# Reshaping a minibinder against a DUF192 protein

The binder covers a surface made mostly of loops, with a short stretch of helix, where aromatic side chains, methionines and prolines lie among positively charged residues. This surface belongs to a DUF192 domain-containing protein from Synechococcales. The binder has 63 residues and approaches with two helices and its C-terminal loop.

Target sequence: MDVSPPQPQQLPLEAQWCVRDDTCVLLEVADQPEEQRLGLMQRPALPPLRGMWFPFKPARPLRFWMLNTIAPLDMVFVHQGEVIAIEADVPICPAMPCKSFGPMADADGVIELRAGEAKRLGVGVGNAVVIETIQSVTPSNDASE

Starting binder: MFSDEEEQKELLKENYYMLVKRLIDYLKNNGEDEIDYEEKQEMLYEVFEMKLIVDDPDFYLIR

The predicted pose of the binder on its target:
Amino acid sequence: MDVSPPQPQQLPLEAQWCVRDDTCVLLEVADQPEEQRLGLMQRPALPPLRGMWFPFKPARPLRFWMLNTIAPLDMVFVHQGEVIAIEADVPICPAMPCKSFGPMADADGVIELRAGEAKRLGVGVGNAVVIETIQSVTPSNDASE
Amino acid sequence: MFSDEEEQKELLKENYYMLVKRLIDYLKNNGEDEIDYEEKQEMLYEVFEMKLIVDDPDFYLIR
């Protein structure tokens, strides 16, 4: 069960979140249970302006952990188009036991970003989140920062 | 790897038991007057939050 880490996934960039008119985060969308369980496990730090969107229906208090994750992350919790909480610079969990993260309030999604990205983009609680479907883009491994 | 829902549930149970053990060990190794209230509360919250995950059959733990 806990013998080896999973193989990483790379999902199509199918959505975007424009934090400002001229600044958009491209998103992989983890909307299947298997994709949500794997998330960003074993992924190197994402490039700037890249993330993973985890939608959930119905809204509920969501819990996230960092098992099998090799880069620290920012977690942006969303409810009804608004940021309700940010867990910034969440450290990796090299060995169990791992703590869980998230507000005790209902959320209908989470955006994961490289650690520090939320601050760099000026994202805070109360900011609007509109997730727009875009034509799918094959992600490239990052060569720029 | 968490491609298997049942595998994830077993890891979450193991994680919960390890959190409980860590709390019990902390309480055994410290007299009441030496317990750091904030550290104890943090450990209790971690146990409580993980138990919610383990006990909720519809919970979506992503990572």

However plausible they look, all structures and binding effects here are computed, not measured. Each round places mutations in the incumbent, the best design so far, and compares the two.

## Round 1: E5S, N15D

Problem: What follows from E5S and N15D, both in helix 1?

Solution: Predicted binding is greatly reduced, and no reliable pose emerges. In the incumbent, Glu5 rests against target Arg37, while Asn15 touches target Trp65, Met96 and Pro97 and hydrogen-bonds to the Cys98 backbone. Aspartate may fail here because it brings charge into nonpolar surroundings and cannot donate a side-chain hydrogen bond, though E5S could contribute.

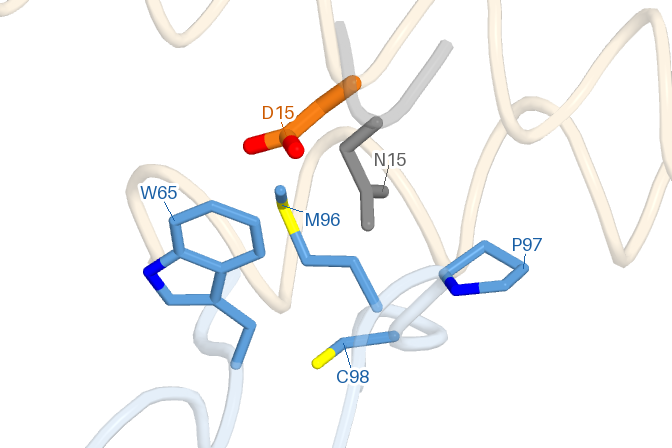
N15D overlaid on the earlier pose near target Trp65, Met96, Pro97 and Cys98, with the old side chain gray, the new one orange and target residues blue. Here and below, any dashes link polar atoms that lie close in one sampled model; the discussion ignores those that don't recur across predictions.

## Round 2: F2Q, D4E, M50S, L61K

Problem: How does the binder take F2Q, D4E, M50S and L61K?

Solution: It is expected to be a much weaker binder, with no dependable placement. The incumbent's Phe2, Asp4 and Met50 only graze the target, but Leu61 lies against target Arg63, Phe64 and Trp65. A lysine beside that arginine could be repelled, although losing two other hydrophobic side chains might also unsettle the fold.

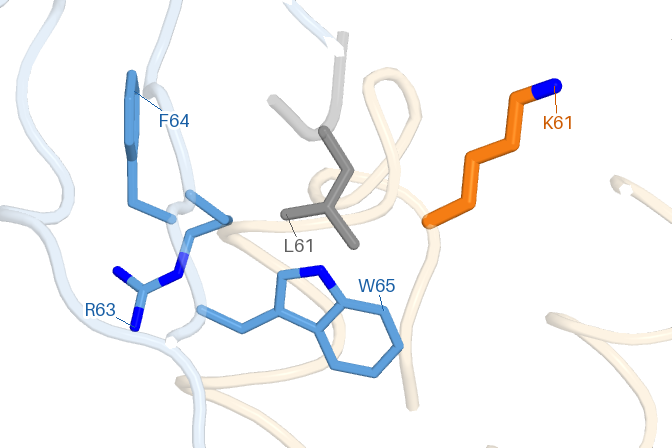
L61K overlaid on the earlier pose, with target Arg63, Phe64 and Trp65.

## Round 3: E5Q, L12Q, N15T, E49F

Problem: What do E5Q, L12Q, N15T and E49F do together?

Solution: Predicted binding falls sharply, leaving the pose uncertain. Binder Leu12 and Asn15 both meet target Trp65 in the incumbent, and polar glutamine and branched threonine may fit that ring poorly. Phenylalanine also cannot make Glu49's salt bridge with target Arg63. The causes cannot be separated.

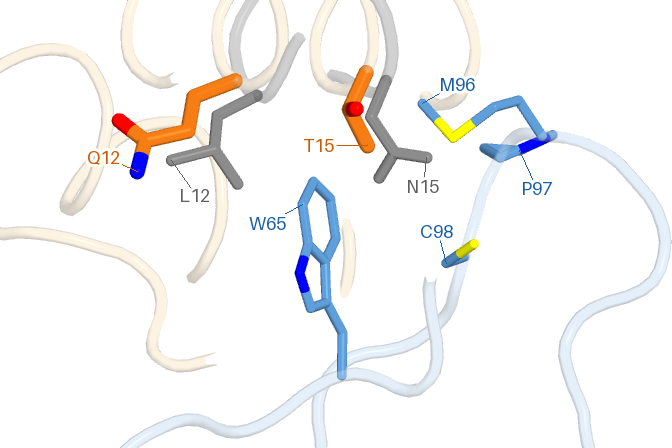
N15T and L12Q with target Trp65, Met96, Pro97 and Cys98.

## Round 4: E10M, E14A, Y60F, I62V

Problem: Where do E10M, E14A, Y60F and I62V leave the design?

Solution: Predicted binding is reduced. Val62 keeps isoleucine's contacts with target Gln36, Phe54, Phe56 and Phe64, but the backbone hydrogen bond with Arg37 disappears. Position 10 loses target Met1, and position 14 trades Met96 for Met1. Closer contact between binder Phe60 and target Arg63 apparently does not compensate.

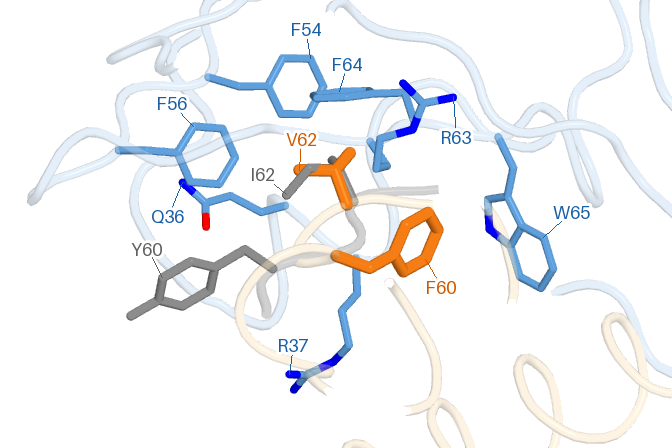
I62V and Y60F with target residues including Arg37, Phe56, Arg63 and Phe64.

## Round 5: E49D, R63M

Problem: What happens with E49D in helix 2 and R63M at the C-terminus?

Solution: A far weaker binder is expected, and its position is unresolved. The incumbent's Arg63 hydrogen-bonds to target Thr69 and pairs with Glu112, which methionine's side chain cannot reproduce. The shorter Asp49 may also struggle to reach target Arg63. Neither mutation is tested alone, so neither original residue is shown to be essential.

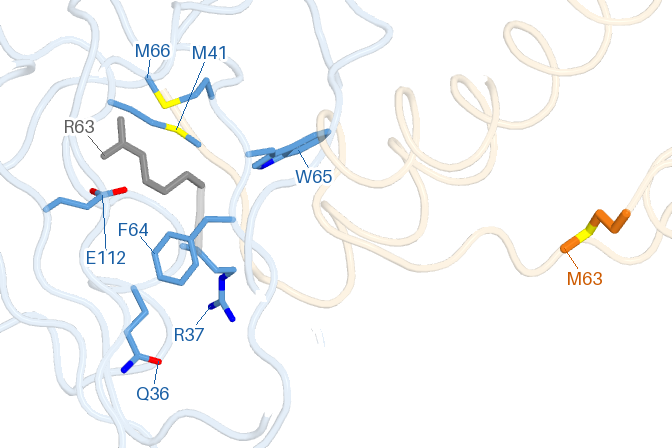
R63M overlaid on the earlier pose, with target residues including Phe64, Trp65 and Glu112.

## Round 6: Q8H, L12V, E34K, L61P

Problem: How do Q8H, L12V, E34K and L61P affect the design?

Solution: Predicted binding is improved, and all four carry forward. His8 adds target Trp65 to the existing Arg37 contact, Val12 stays on Trp65, and Lys34 makes no lasting contact.

The binder's tail shifts. Its Pro61 meets target Phe56, Arg60 and Leu62 and forms a backbone hydrogen bond with target Arg63. Its Ile62 leaves target Phe54 and Phe56 and takes up Arg63 and Trp65, much as Leu61 did. Proline restricts the backbone and may steady this arrangement, but credit belongs to the group.

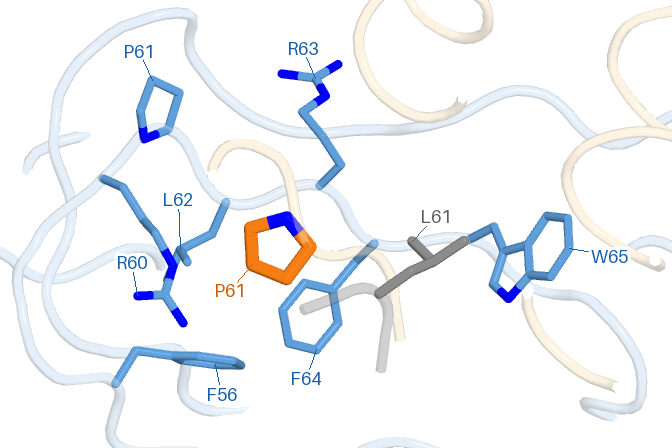
L61P with target residues including Phe56, Arg60, Leu62 and Arg63.

## Round 7: D4K, H8A, L11K, R63N

Problem: What comes of D4K, H8A, L11K and R63N?

Solution: Predicted binding drops steeply. Ala8 gives up target Trp65 and only brushes Arg37. Binder Asn63 finds hydrogen bonds to target Trp65, Leu67 and Thr69, but abandons Phe54, Phe64 and Glu112. The new polar contacts seem a poor exchange for that packing, and lysines near target Arg37 and Leu67 may add to the cost.

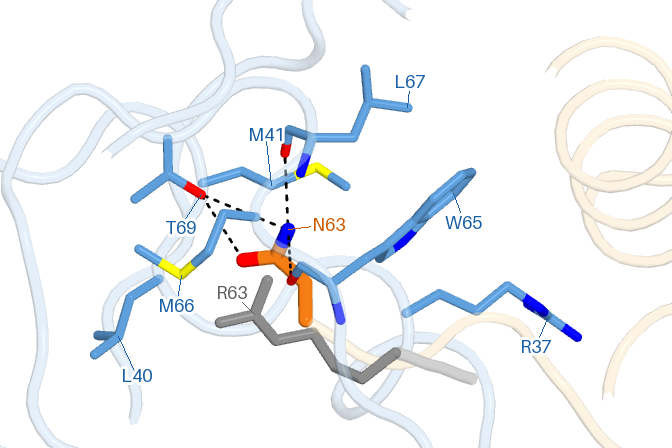
R63N with target residues including Met41, Trp65, Leu67 and Thr69.

## Round 8: E14D, L19Y, R22F, L52I

Problem: How does the design respond to E14D, L19Y, R22F and L52I?

Solution: The variant is expected to be a much weaker binder. Asp14 loses target Met1 and most of its contact with Met96, and Ile52 slips off Met104. Tyr19 and Phe22 both contact target Pro97, with Tyr19 adding a hydrogen bond to the Lys99 backbone. Yet binder Glu46 loses its salt bridge to Lys99, and Asp58 its hydrogen bond to target Arg60. The bulky rings may displace their neighbors.

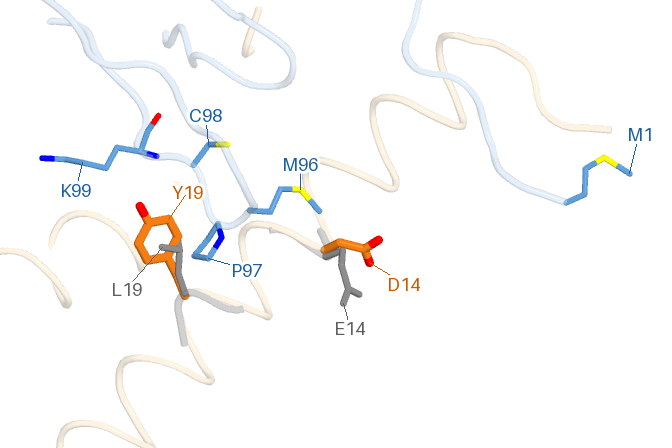
L19Y and E14D with target Met1, Met96, Pro97, Cys98 and Lys99.

## Round 9: E14I, E46K, I53L, F59L

Problem: What is the effect of E14I, E46K, I53L and F59L?

Solution: Predicted binding is heavily reduced. Lys46 replaces a salt bridge to target Lys99 with a close pair of positive charges, a likely penalty. Ile14 loses target Met96 and Leu59 loses Arg60, while Leu53 stays against target Arg63. The backbone hydrogen bond from binder Pro61 to that arginine also disappears.

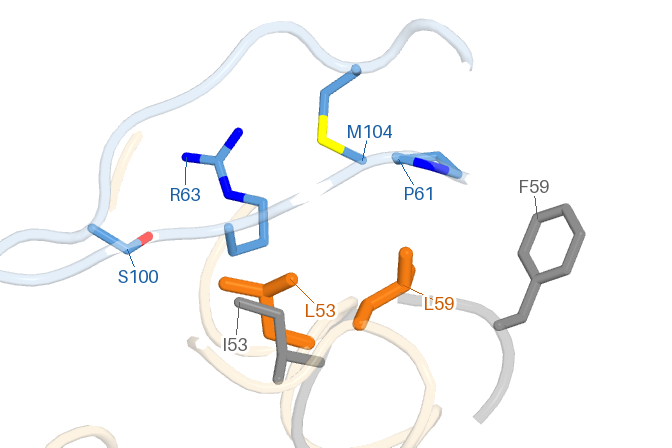
F59L and I53L with target Pro61, Arg63, Ser100 and Met104, the old binder overlaid on the new pose.

## Round 10: L11R, I62V

Problem: What results from pairing L11R with I62V?

Solution: A weaker binder is expected. Arg11, like leucine, only skims target Trp65, Leu67 and Met96. Val62 loses target Phe64, and binder Arg63 loses a hydrogen bond to Trp65. Both variants containing I62V fare worse, suggesting that isoleucine's extra carbon matters, although other mutations accompany it each time.

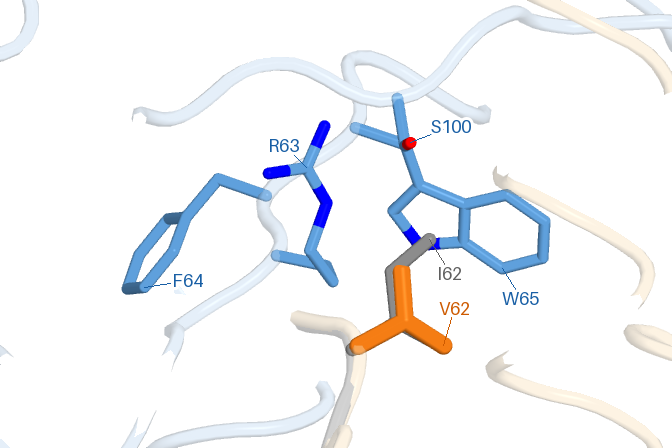
I62V with target Arg63, Phe64, Trp65 and Ser100.

## Round 11: F59K, R63F

Problem: How do the tail mutations F59K and R63F play out?

Solution: This is expected to be a stronger binder, and it becomes the incumbent. Phe63 settles against target Gln36, Phe56 and Phe64, retaining backbone hydrogen bonds with target Arg63 and Trp65. Aromatic packing plausibly outweighs the lost Glu112 salt bridge. Lys59 has only faint contact with target Arg60 and Pro61, while binder Glu49 and Leu52 now engage target Met104. Neither mutation's share is isolated.

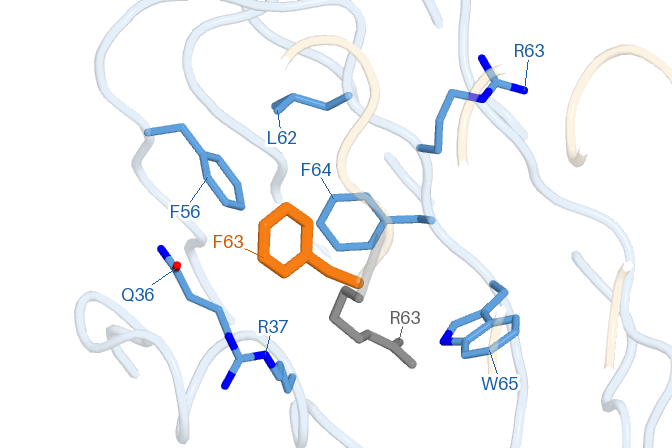
R63F with target residues including Gln36, Phe56, Phe64 and Trp65.

## Round 12: L11G, R22L, Y60H, F63I

Problem: What do L11G, R22L, Y60H and F63I bring?

Solution: Predicted binding is much reduced. Gly11 removes a side chain that now lies against target Trp65, Leu67 and Met96, and may loosen the helix. His60 loses tyrosine's contacts with target Pro61 and Met104, and binder Pro61 loses its backbone hydrogen bond. Leu22 and Ile63 retain their predecessors' partners, so the contacts point more toward positions 11 and 60.

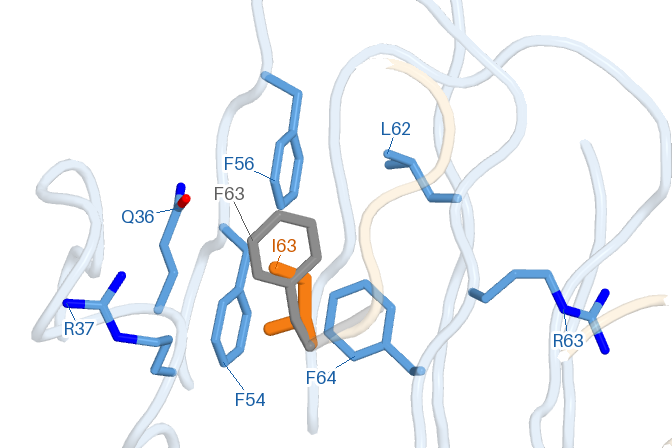
F63I with target residues including Gln36, Phe54, Phe56 and Phe64.

## Round 13: N15S, E46D, L52E, I53T

Problem: How does the binder fare with N15S, E46D, L52E and I53T?

Solution: Predicted binding is essentially unchanged, so the incumbent stays. Ser15 has less contact than asparagine but preserves the hydrogen bond to target Cys98. Asp46 forms a salt bridge with target Lys99, Glu52 still touches Met104, and Thr53 draws back from target Arg63. Gains and losses may cancel.

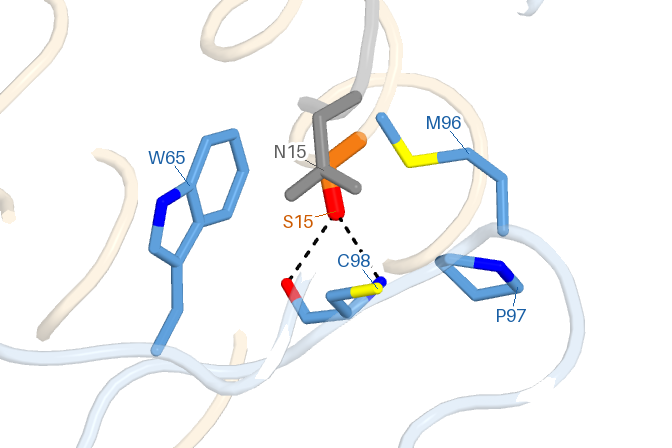
N15S with target Trp65, Met96, Pro97 and Cys98.

## Round 14: D4S, E14I

Problem: What do D4S and E14I do in helix 1?

Solution: There is no clear change in predicted binding. Ser4, like aspartate, only grazes target Arg37. Ile14 loses target Met1 and loosens from Met96, suggesting that these contacts contribute little and that round 9's decline arises mainly from its other mutations.

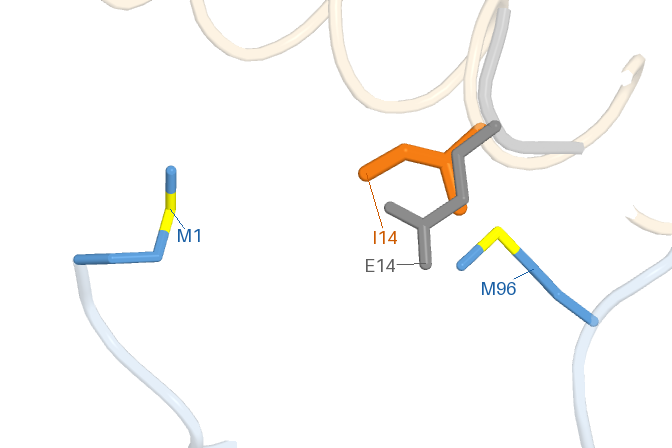
E14I with target Met1 and Met96.

## Round 15: D4S, Y17L

Problem: What happens when D4S accompanies Y17L?

Solution: Predicted binding stays about level. Neither tyrosine nor leucine at position 17 holds a target contact, and Ser4 remains peripheral. Binder Ser3 gains a backbone hydrogen bond to target Arg37, without evident benefit.

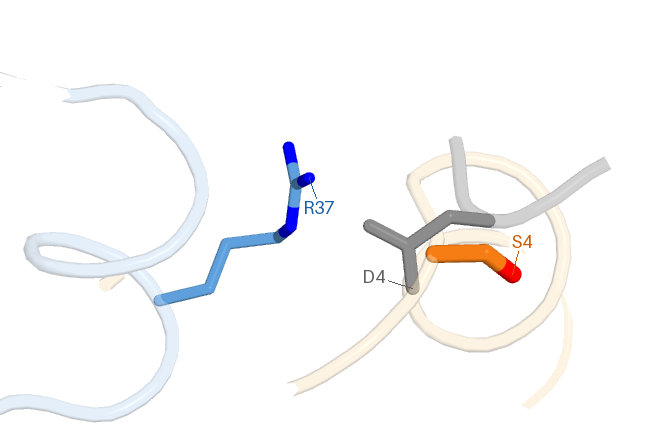
D4S with target Arg37.

## Round 16: E14I, Y17L

Problem: What is the outcome of combining E14I and Y17L?

Solution: Predicted binding is much the same, and the incumbent remains. Ile14 again only brushes target Met96, and Leu17 stays off the interface. Similar results for each pairing of D4S, E14I and Y17L suggest that all three are tolerated.

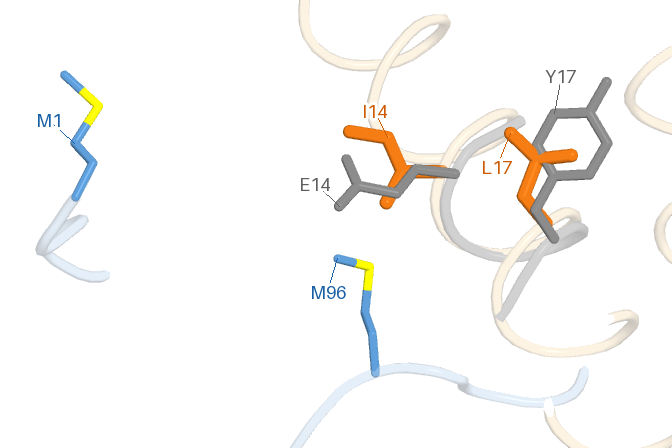
E14I and Y17L with target Met1 and Met96.

## What the target wants

The best design comes from round 11 and carries Q8H, L12V, E34K, F59K, L61P and R63F. It is expected to be a stronger binder than the start, and its interface is modelled with confidence.

Final binder: MFSDEEEHKELVKENYYMLVKRLIDYLKNNGEDKIDYEEKQEMLYEVFEMKLIVDDPDKYPIF

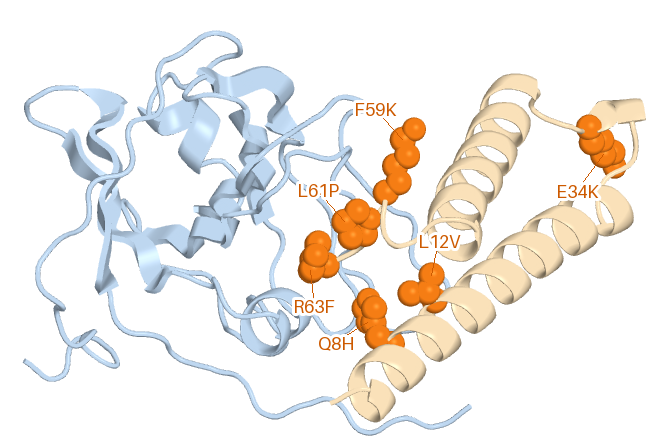
The final complex, with the target pale blue, the binder pale orange and side chains that differ from the start as orange spheres.

The predictions favor a tail that joins backbone hydrogen bonds to target Arg63 and Trp65 with nonpolar packing. That means proline at binder position 61, isoleucine at 62 against target Phe64 and Trp65, phenylalanine at 63 against Phe56 and Phe64, and tyrosine at 60 beside Met104.

In helix 1, they favor His8 at target Arg37, and nonpolar Leu11, Val12, Met18 and Leu19 across the target's Trp65, Met96 and Pro97 patch. Position 15 suits a small neutral hydrogen-bonding residue, asparagine or serine, facing the Cys98 backbone. In helix 2, acidic residues at 46 and 49 complement target Lys99 and Arg63. Binder positions 4, 14 and 17 allow some latitude.

The predictions discourage positive charge at 46 or 61, aspartate at 15, glycine or basic residues at 11, valine at 62, and added rings at 19 and 22. Because mutations come in groups, each of these preferences remains an inference.